# A nanobody against a bacterial nuclear transport factor 2 family protein

Target, a nuclear transport factor 2 family protein: MKRKQDQTHTKKKMKVIENYKMAIENSDENLLKEVFASQVRVEVPAGPSVDHPASTASYILSQVAKTAPGIRCDLTADAGNNWFFLCFEGELESQKLQAIDQVHLNNDGKIDHIIIYMRPIPVAQKFAEVIMQRLQPAR

Starting nanobody, numbered sequentially along the chain: QVQLVESGGALVQPGGSLRLSCAASGFSIGFFEMRWYRQAPGKEREWVAGMSPDSRKTSYEDSVKGRFTISRDDARNTVYLQMNSLKPEDTAVYYCNVSFFAGYWGQGTQVTVSS

Backbone model:
């Protein structure tokens, strides 16, 4: 009983994490909305945490692969306590970048917290400038 | 280019009021937490006030609560800091800030509270 439910919850959690990975890689805003909780706390490399509604967080994060085309996640780790690490590599203007998304699932299996680490610093600063300039007010 | 330009700093007597402005260009302020910081001579820069992307949550450093109000005008892409009941310890250069993967700062505007 307990072991069967644990495997089912693990499969559900891994599906959510796989969907997040694919949504980032493919700029799939709708898939991000499906996996996000109604409010998502987002911590960025240089700034304070910001709580976003799912619609805003999904729009913002859908710009990642548009800013760094071909970005891919080749390593995912289950860190316990509903925390996961996804390691991304990509390029911006022919400059290599590496990022880690530290992602938390709430009790409903939705993403409610994302912490983003990015290197090297000059490329991360350029990435931030480009993505900020892409963001347009809602129609 | 992402830019922040503060204005409205002045010399004012204790008990007076002042409104600071922060004009943003190169991005829409509605997506980001906007913050005010200040730096007094010989001191570290300190956080003063913050406002969530949709203006639904504001927060203030304890010494300015009830006296300072952060607000914004999305049509002008501008953030404001209304400062009332000013005290000599409010004397500082005031900076507007936005952070998203990297931190962006304005050049600051000088506020001096003196008899």

None of these binders was made or assayed; all structures and binding effects are computed predictions.

## The CDR loops and the target's loops

The first variant carried G30D, at a CDR1 glycine with no steady target contact. The predicted interaction benefited greatly, and this became the current lead. D30 rested against target P137, while binder F100 gained backbone hydrogen bonds to target A46 and G47. Replacing a flexible glycine may have steadied the binding loops.

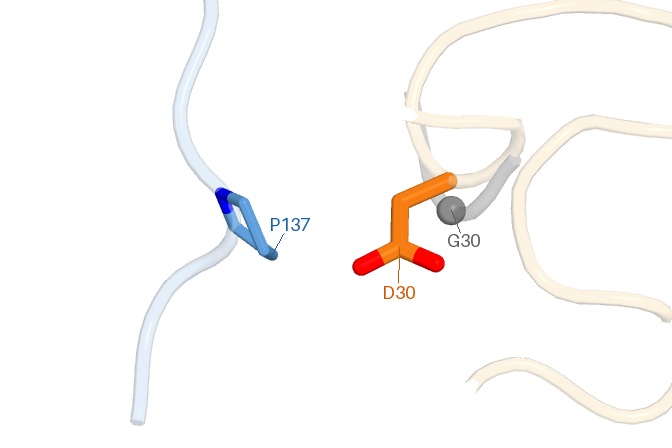
G30D beside target P137, with the old side chain gray, the new one orange and target residues blue. In every panel, a dashed line is a polar contact in that particular model; only those that persist from model to model count as bonds in the text.

G26E/F100L/F101L changed a CDR1 glycine that grazed target M132 and Q133, along with two CDR3 phenylalanines. F100 had contacted target V44, I131 and M132, and F101 target P45, I116, M118, F127 and A128. If tested, this variant would be expected to fall far behind the current lead. It could not be placed reliably on the target. Leucines may have underfilled this hydrophobic surface, although G26E could also have contributed.

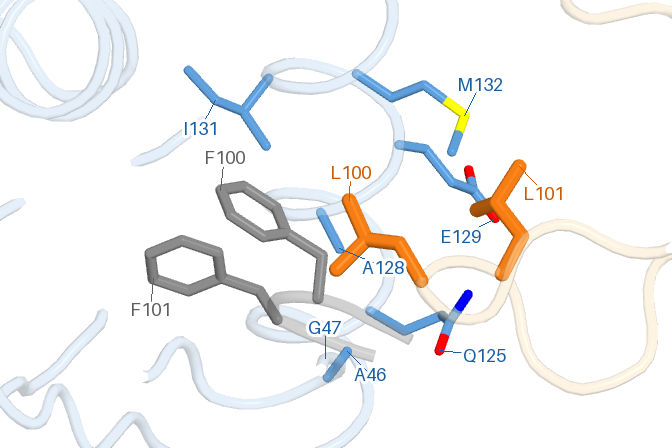
F100L and F101L near target A46, G47, A128, I131 and M132.

D54E lengthened a CDR2 aspartate that had no consistent target contact. The modelled interaction was greatly weakened. E54 reached target P53 and hydrogen-bonded to target T56, but binder F31 lost target P137 and binder E33 lost target P48. The new contact may have come at the expense of CDR1's fit.

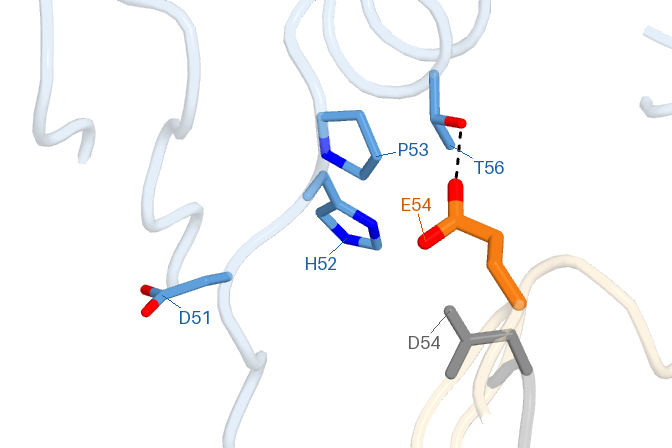
D54E near target H52, P53 and T56.

A102I enlarged a CDR3 alanine lying against target Q125. Predicted binding was worse than the current lead's. I102 still touched Q125, but binder F100 lost its backbone bonds to target A46 and G47, suggesting that CDR3 had shifted in this setting.

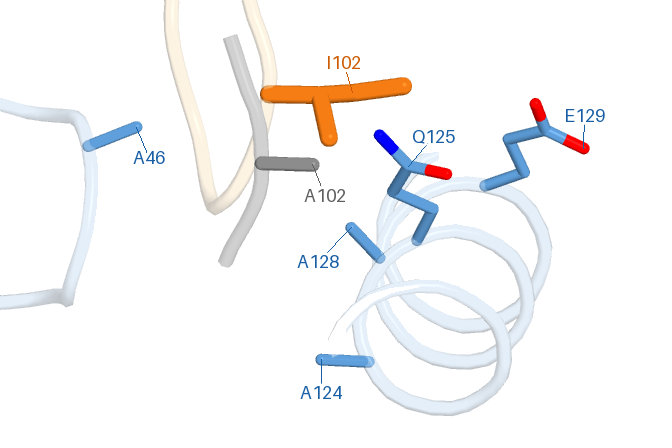
A102I near target A124, Q125 and A128.

R35Y replaced a CDR1 arginine that lightly brushed target P48. The predicted interaction suffered badly. Tyrosine sat against the proline, as aromatic rings often do, but binder E33 lost that same partner and binder F100 lost its bond to target A46. Arginine may have helped arrange its neighbors.

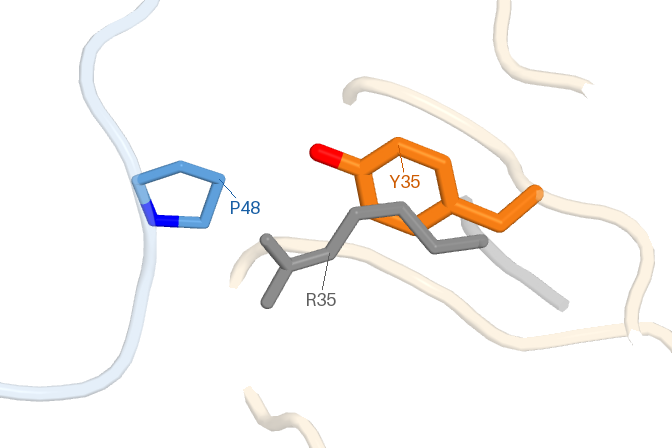
R35Y beside target P48.

## CDR1 and CDR3 along the target's C-terminal helix

G26R/F27S/Y104V changed three binder residues around target M132. G26 had skimmed it, while F27 and Y104 lay against it, and Y104 also hydrogen-bonded to the backbone of target Q125 and E129. In a test, this variant should trail the current lead by a wide margin. No dependable binding arrangement emerged. Removing two rings from around the methionine was a plausible cause, though no mutation was isolated.

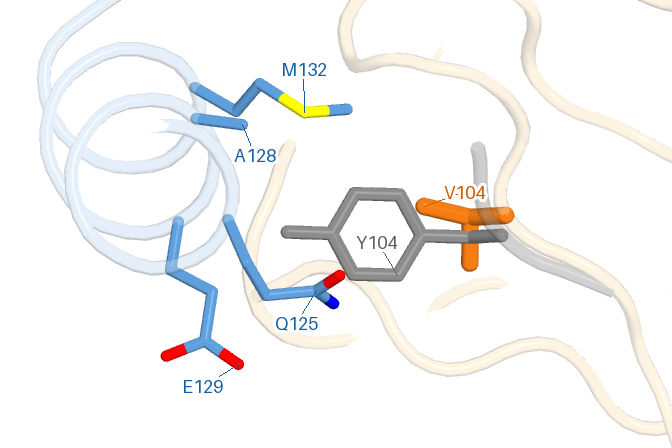
Y104V laid onto the earlier design's pose, near target Q125, E129 and M132.

S28N/S52E/A102L altered a CDR1 serine touching target P137, a CDR2 serine with no steady contact, and the alanine beside target Q125. Computed binding was much weaker. N28 added a hydrogen bond to the backbone of target L135, E52 stayed off the target, and L102 kept Q125. Binder D54 gained a bond to target H52, and binder Y104 switched from the backbone of target E129 to its side chain. These contacts did not explain the loss.

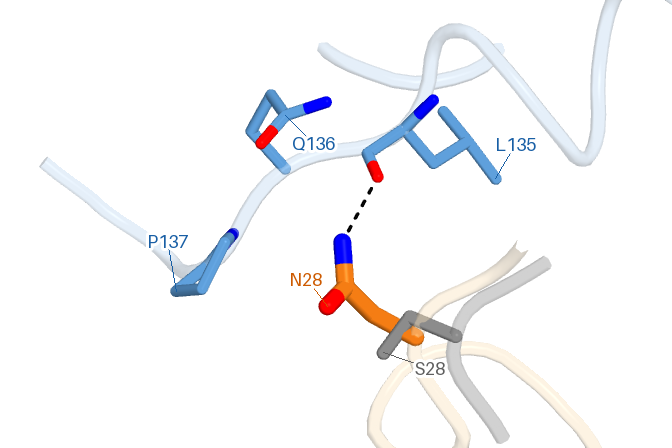
S28N near target L135, Q136 and P137.

F31S/F101L/Y104N replaced three aromatic residues. F31 had bridged target Y59 and I60 to the L135–P137 loop, F101 had contacted the patch around target F127, and Y104 had lain against target M132. The prediction was far poorer than for the current lead. The binder's position became uncertain, probably because so much nonpolar surface was removed at once.

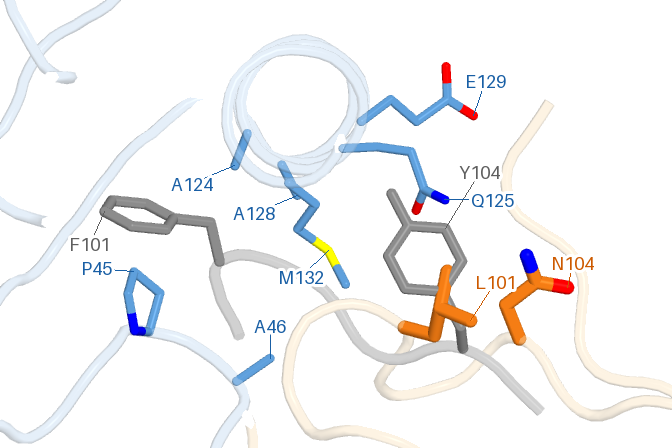
F101L and Y104N laid onto the earlier design's pose, near target P45, A128, E129 and M132.

D30L/F32Y/A102M changed binder residues that touched target P137, target M132 and L135, and target Q125, respectively. The modelled interaction suffered heavily. L30 kept P137, but Y32 lost L135, M102 made no steady contact, and binder F31 left P137. The tyrosine hydroxyl may have suited its nonpolar surroundings poorly, but the three effects could not be separated.

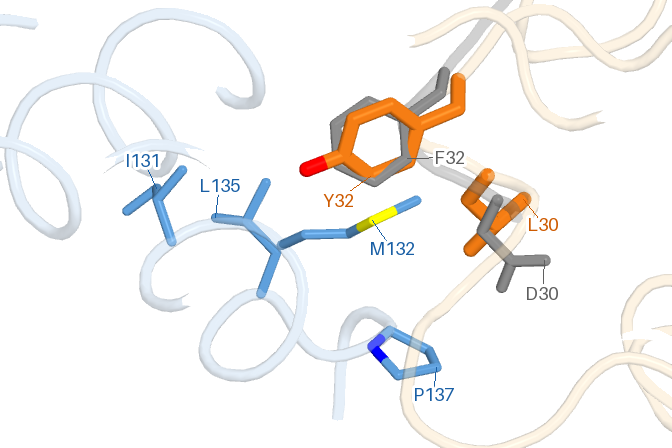
F32Y and D30L near target I131, M132, L135 and P137.

G26D/F27I/F32L changed the glycine at the edge of target M132 and both CDR1 phenylalanines contacting it. If tested, it would be expected to finish well behind the current lead. The model could not settle on a placement. Isoleucine and leucine are hydrophobic, but may not have replaced the broad ring faces that methionine often favors. The new aspartate was another possible cause.

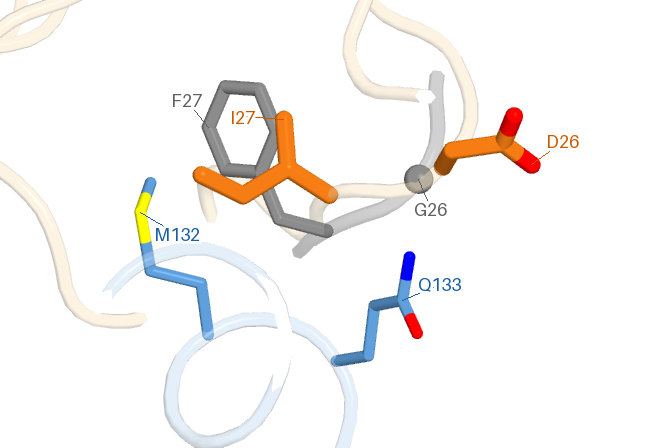
F27I and G26D laid onto the earlier design's pose, near target M132 and Q133.

## CDR2, CDR1 and the target's P48–T56 stretch

S52E/D54E/A102I changed two CDR2 residues without steady contacts and the alanine touching target Q125. The predicted interaction was greatly strengthened, and this variant became the current lead, with G30D retained. E54 touched target P53 and hydrogen-bonded to both target H52 and T56. I102 kept Q125, and binder F100 and F101 gained target A128 and A124, respectively.

D54E and A102I had each been unfavorable alone, so their effects depended on context. E52 made no steady contact, but in both variants containing it so far, binder residue 54 had bonded to target H52. It may therefore have helped orient its neighbor.

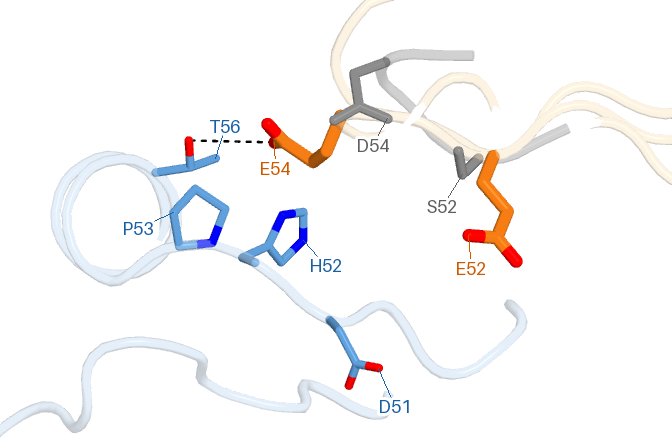
D54E and S52E near target H52, P53 and T56.

R35P replaced the arginine, which now rested against target P48. Computed binding fell below that of the current lead. P35 made no steady contact, and binder F32 lost target L135. Proline lacks a backbone NH and may have disturbed the local structure. Together with R35Y, this suggested that arginine's length or charge was useful.

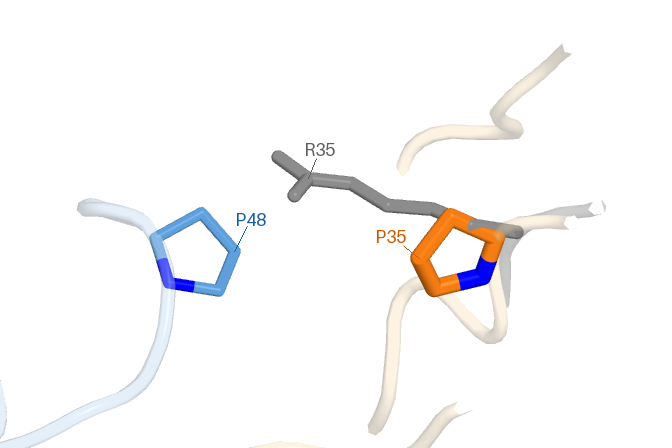
R35P beside target P48.

E54Q exchanged acid for amide at the binder residue bonded to target H52 and T56. The predicted interaction suffered greatly. Q54 kept target P53 and the T56 bond but lost the H52 bond. Since the two side chains are nearly the same size, the result pointed to a carboxylate pairing with the histidine.

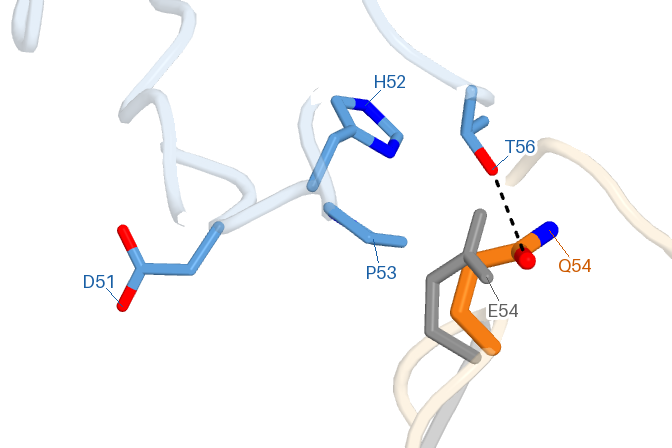
E54Q near target H52, P53 and T56.

## The CDR1 edge and CDR3

S28G/S99P/Y104T changed the serine beside target P137, a CDR3 serine grazing target A46–P48, and the tyrosine that now bonded to target E129 and contacted M132. In a test, it should come out far behind the current lead. G28 formed a backbone bond with target L135 and P99 remained marginal, while T104 made no steady contact and binder F31 lost target Q136 and P137. Losing the tyrosine plausibly mattered, but glycine and proline could also have reshaped the loops.

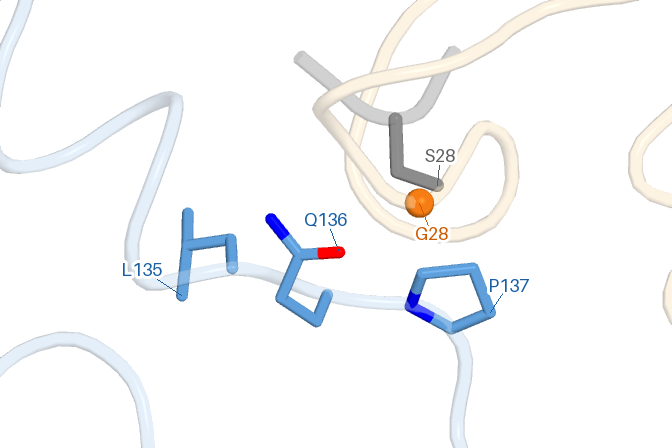
S28G near target L135, Q136 and P137.

S28A removed the hydroxyl from the binder serine next to target P137. The modelled interaction was essentially preserved, and the current lead kept serine. A28 still touched P137, suggesting that this contact did not need the hydroxyl.

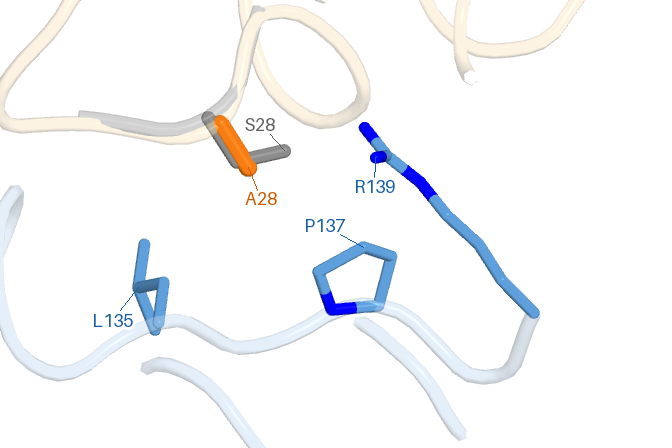
S28A near target L135, P137 and R139.

I102F put a ring in place of the binder isoleucine touching target Q125. Predicted binding was about level with the current lead, so isoleucine stayed. F102 added target I121 and A124, while binder F101 lost A124. The gain and loss may have offset each other.

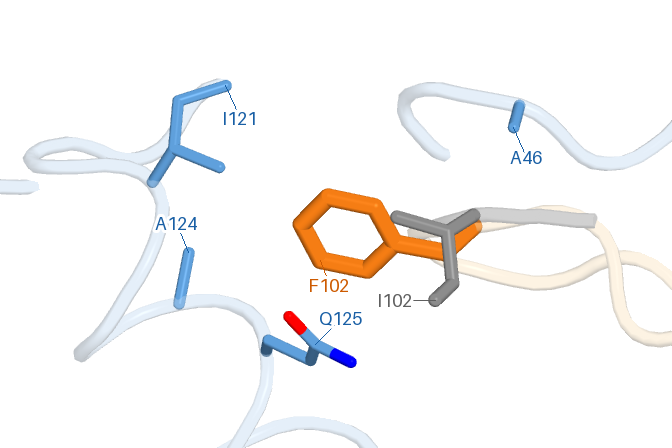
I102F near target I121, A124 and Q125.

V98W enlarged a CDR3 valine lying against target M132. The predicted interaction suffered severely, and the mutation was not kept. No reliable bound structure was found. Binder F27, F32, F100 and Y104 already surrounded the methionine, probably leaving no room for tryptophan.

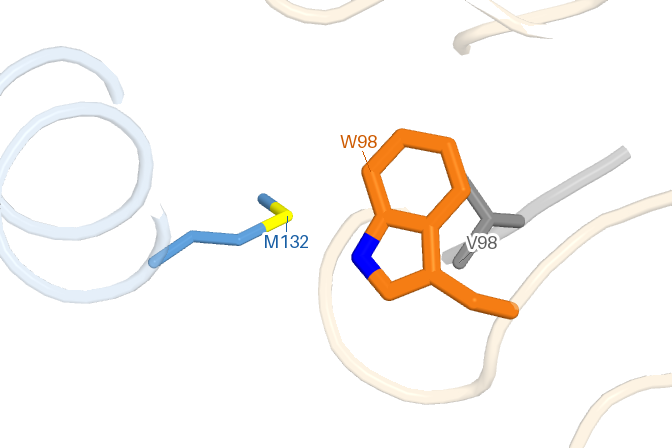
V98W beside target M132.

F100M replaced the binder ring contacting target V44, A128, I131 and M132, whose backbone bonded to target A46 and G47. If tested, this variant would be expected to lag far behind the current lead. Its placement was uncertain. As a single mutation, it suggested that a flexible hydrophobic chain could not stand in for the flat, rigid ring.

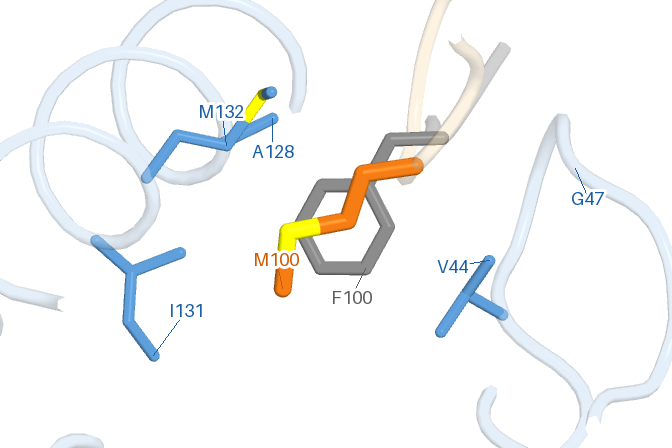
F100M near target V44, G47, A128, I131 and M132.

## What the target asks of a binder

The best design carried G30D/S52E/D54E/A102I. It was predicted to bind far better than the starting nanobody, with a confidently modelled interface.

Its sequence: QVQLVESGGALVQPGGSLRLSCAASGFSIDFFEMRWYRQAPGKEREWVAGMEPESRKTSYEDSVKGRFTISRDDARNTVYLQMNSLKPEDTAVYYCNVSFFIGYWGQGTQVTVSS

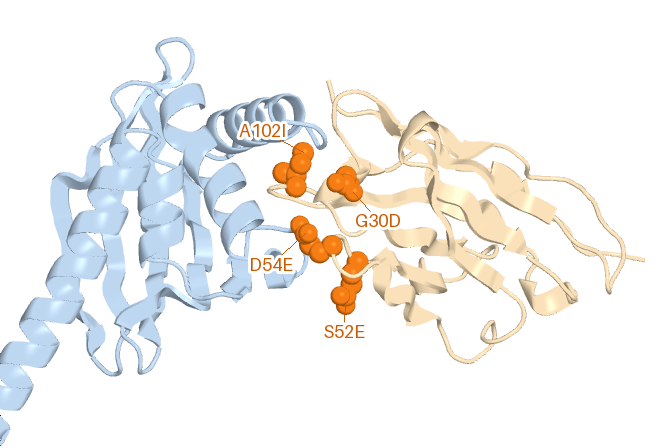
The whole final complex, with the target pale blue, the binder pale orange and the side chains that differ from the start as orange spheres.

The predictions favored an aromatic center. Binder F100 and F101 covered the nonpolar surface between the target's V44–G47 loop and A124–M132 helix. Binder F27, F32, Y104 and a small V98 surrounded target M132, while F31 linked the target's T56–I60 helix to its L135–P137 loop. Among the rings, only F100 was changed alone; support for the others came from contacts and combined mutations.

At the rim, the predictions favored binder D30 beside target P137, R35 beside target P48, and a negatively charged E54 reaching target H52 and T56, the last only when accompanied by E52 and I102. There was some freedom in the final design, where position 28 accepted serine or alanine and position 102 isoleucine or phenylalanine.

The predictions argued against replacing the central rings with smaller or more flexible side chains, crowding position 98, putting tyrosine or proline at 35, and neutralizing E54. An added contact was not enough to improve predicted binding, and mutations that were unfavorable alone could still belong to a favorable combination.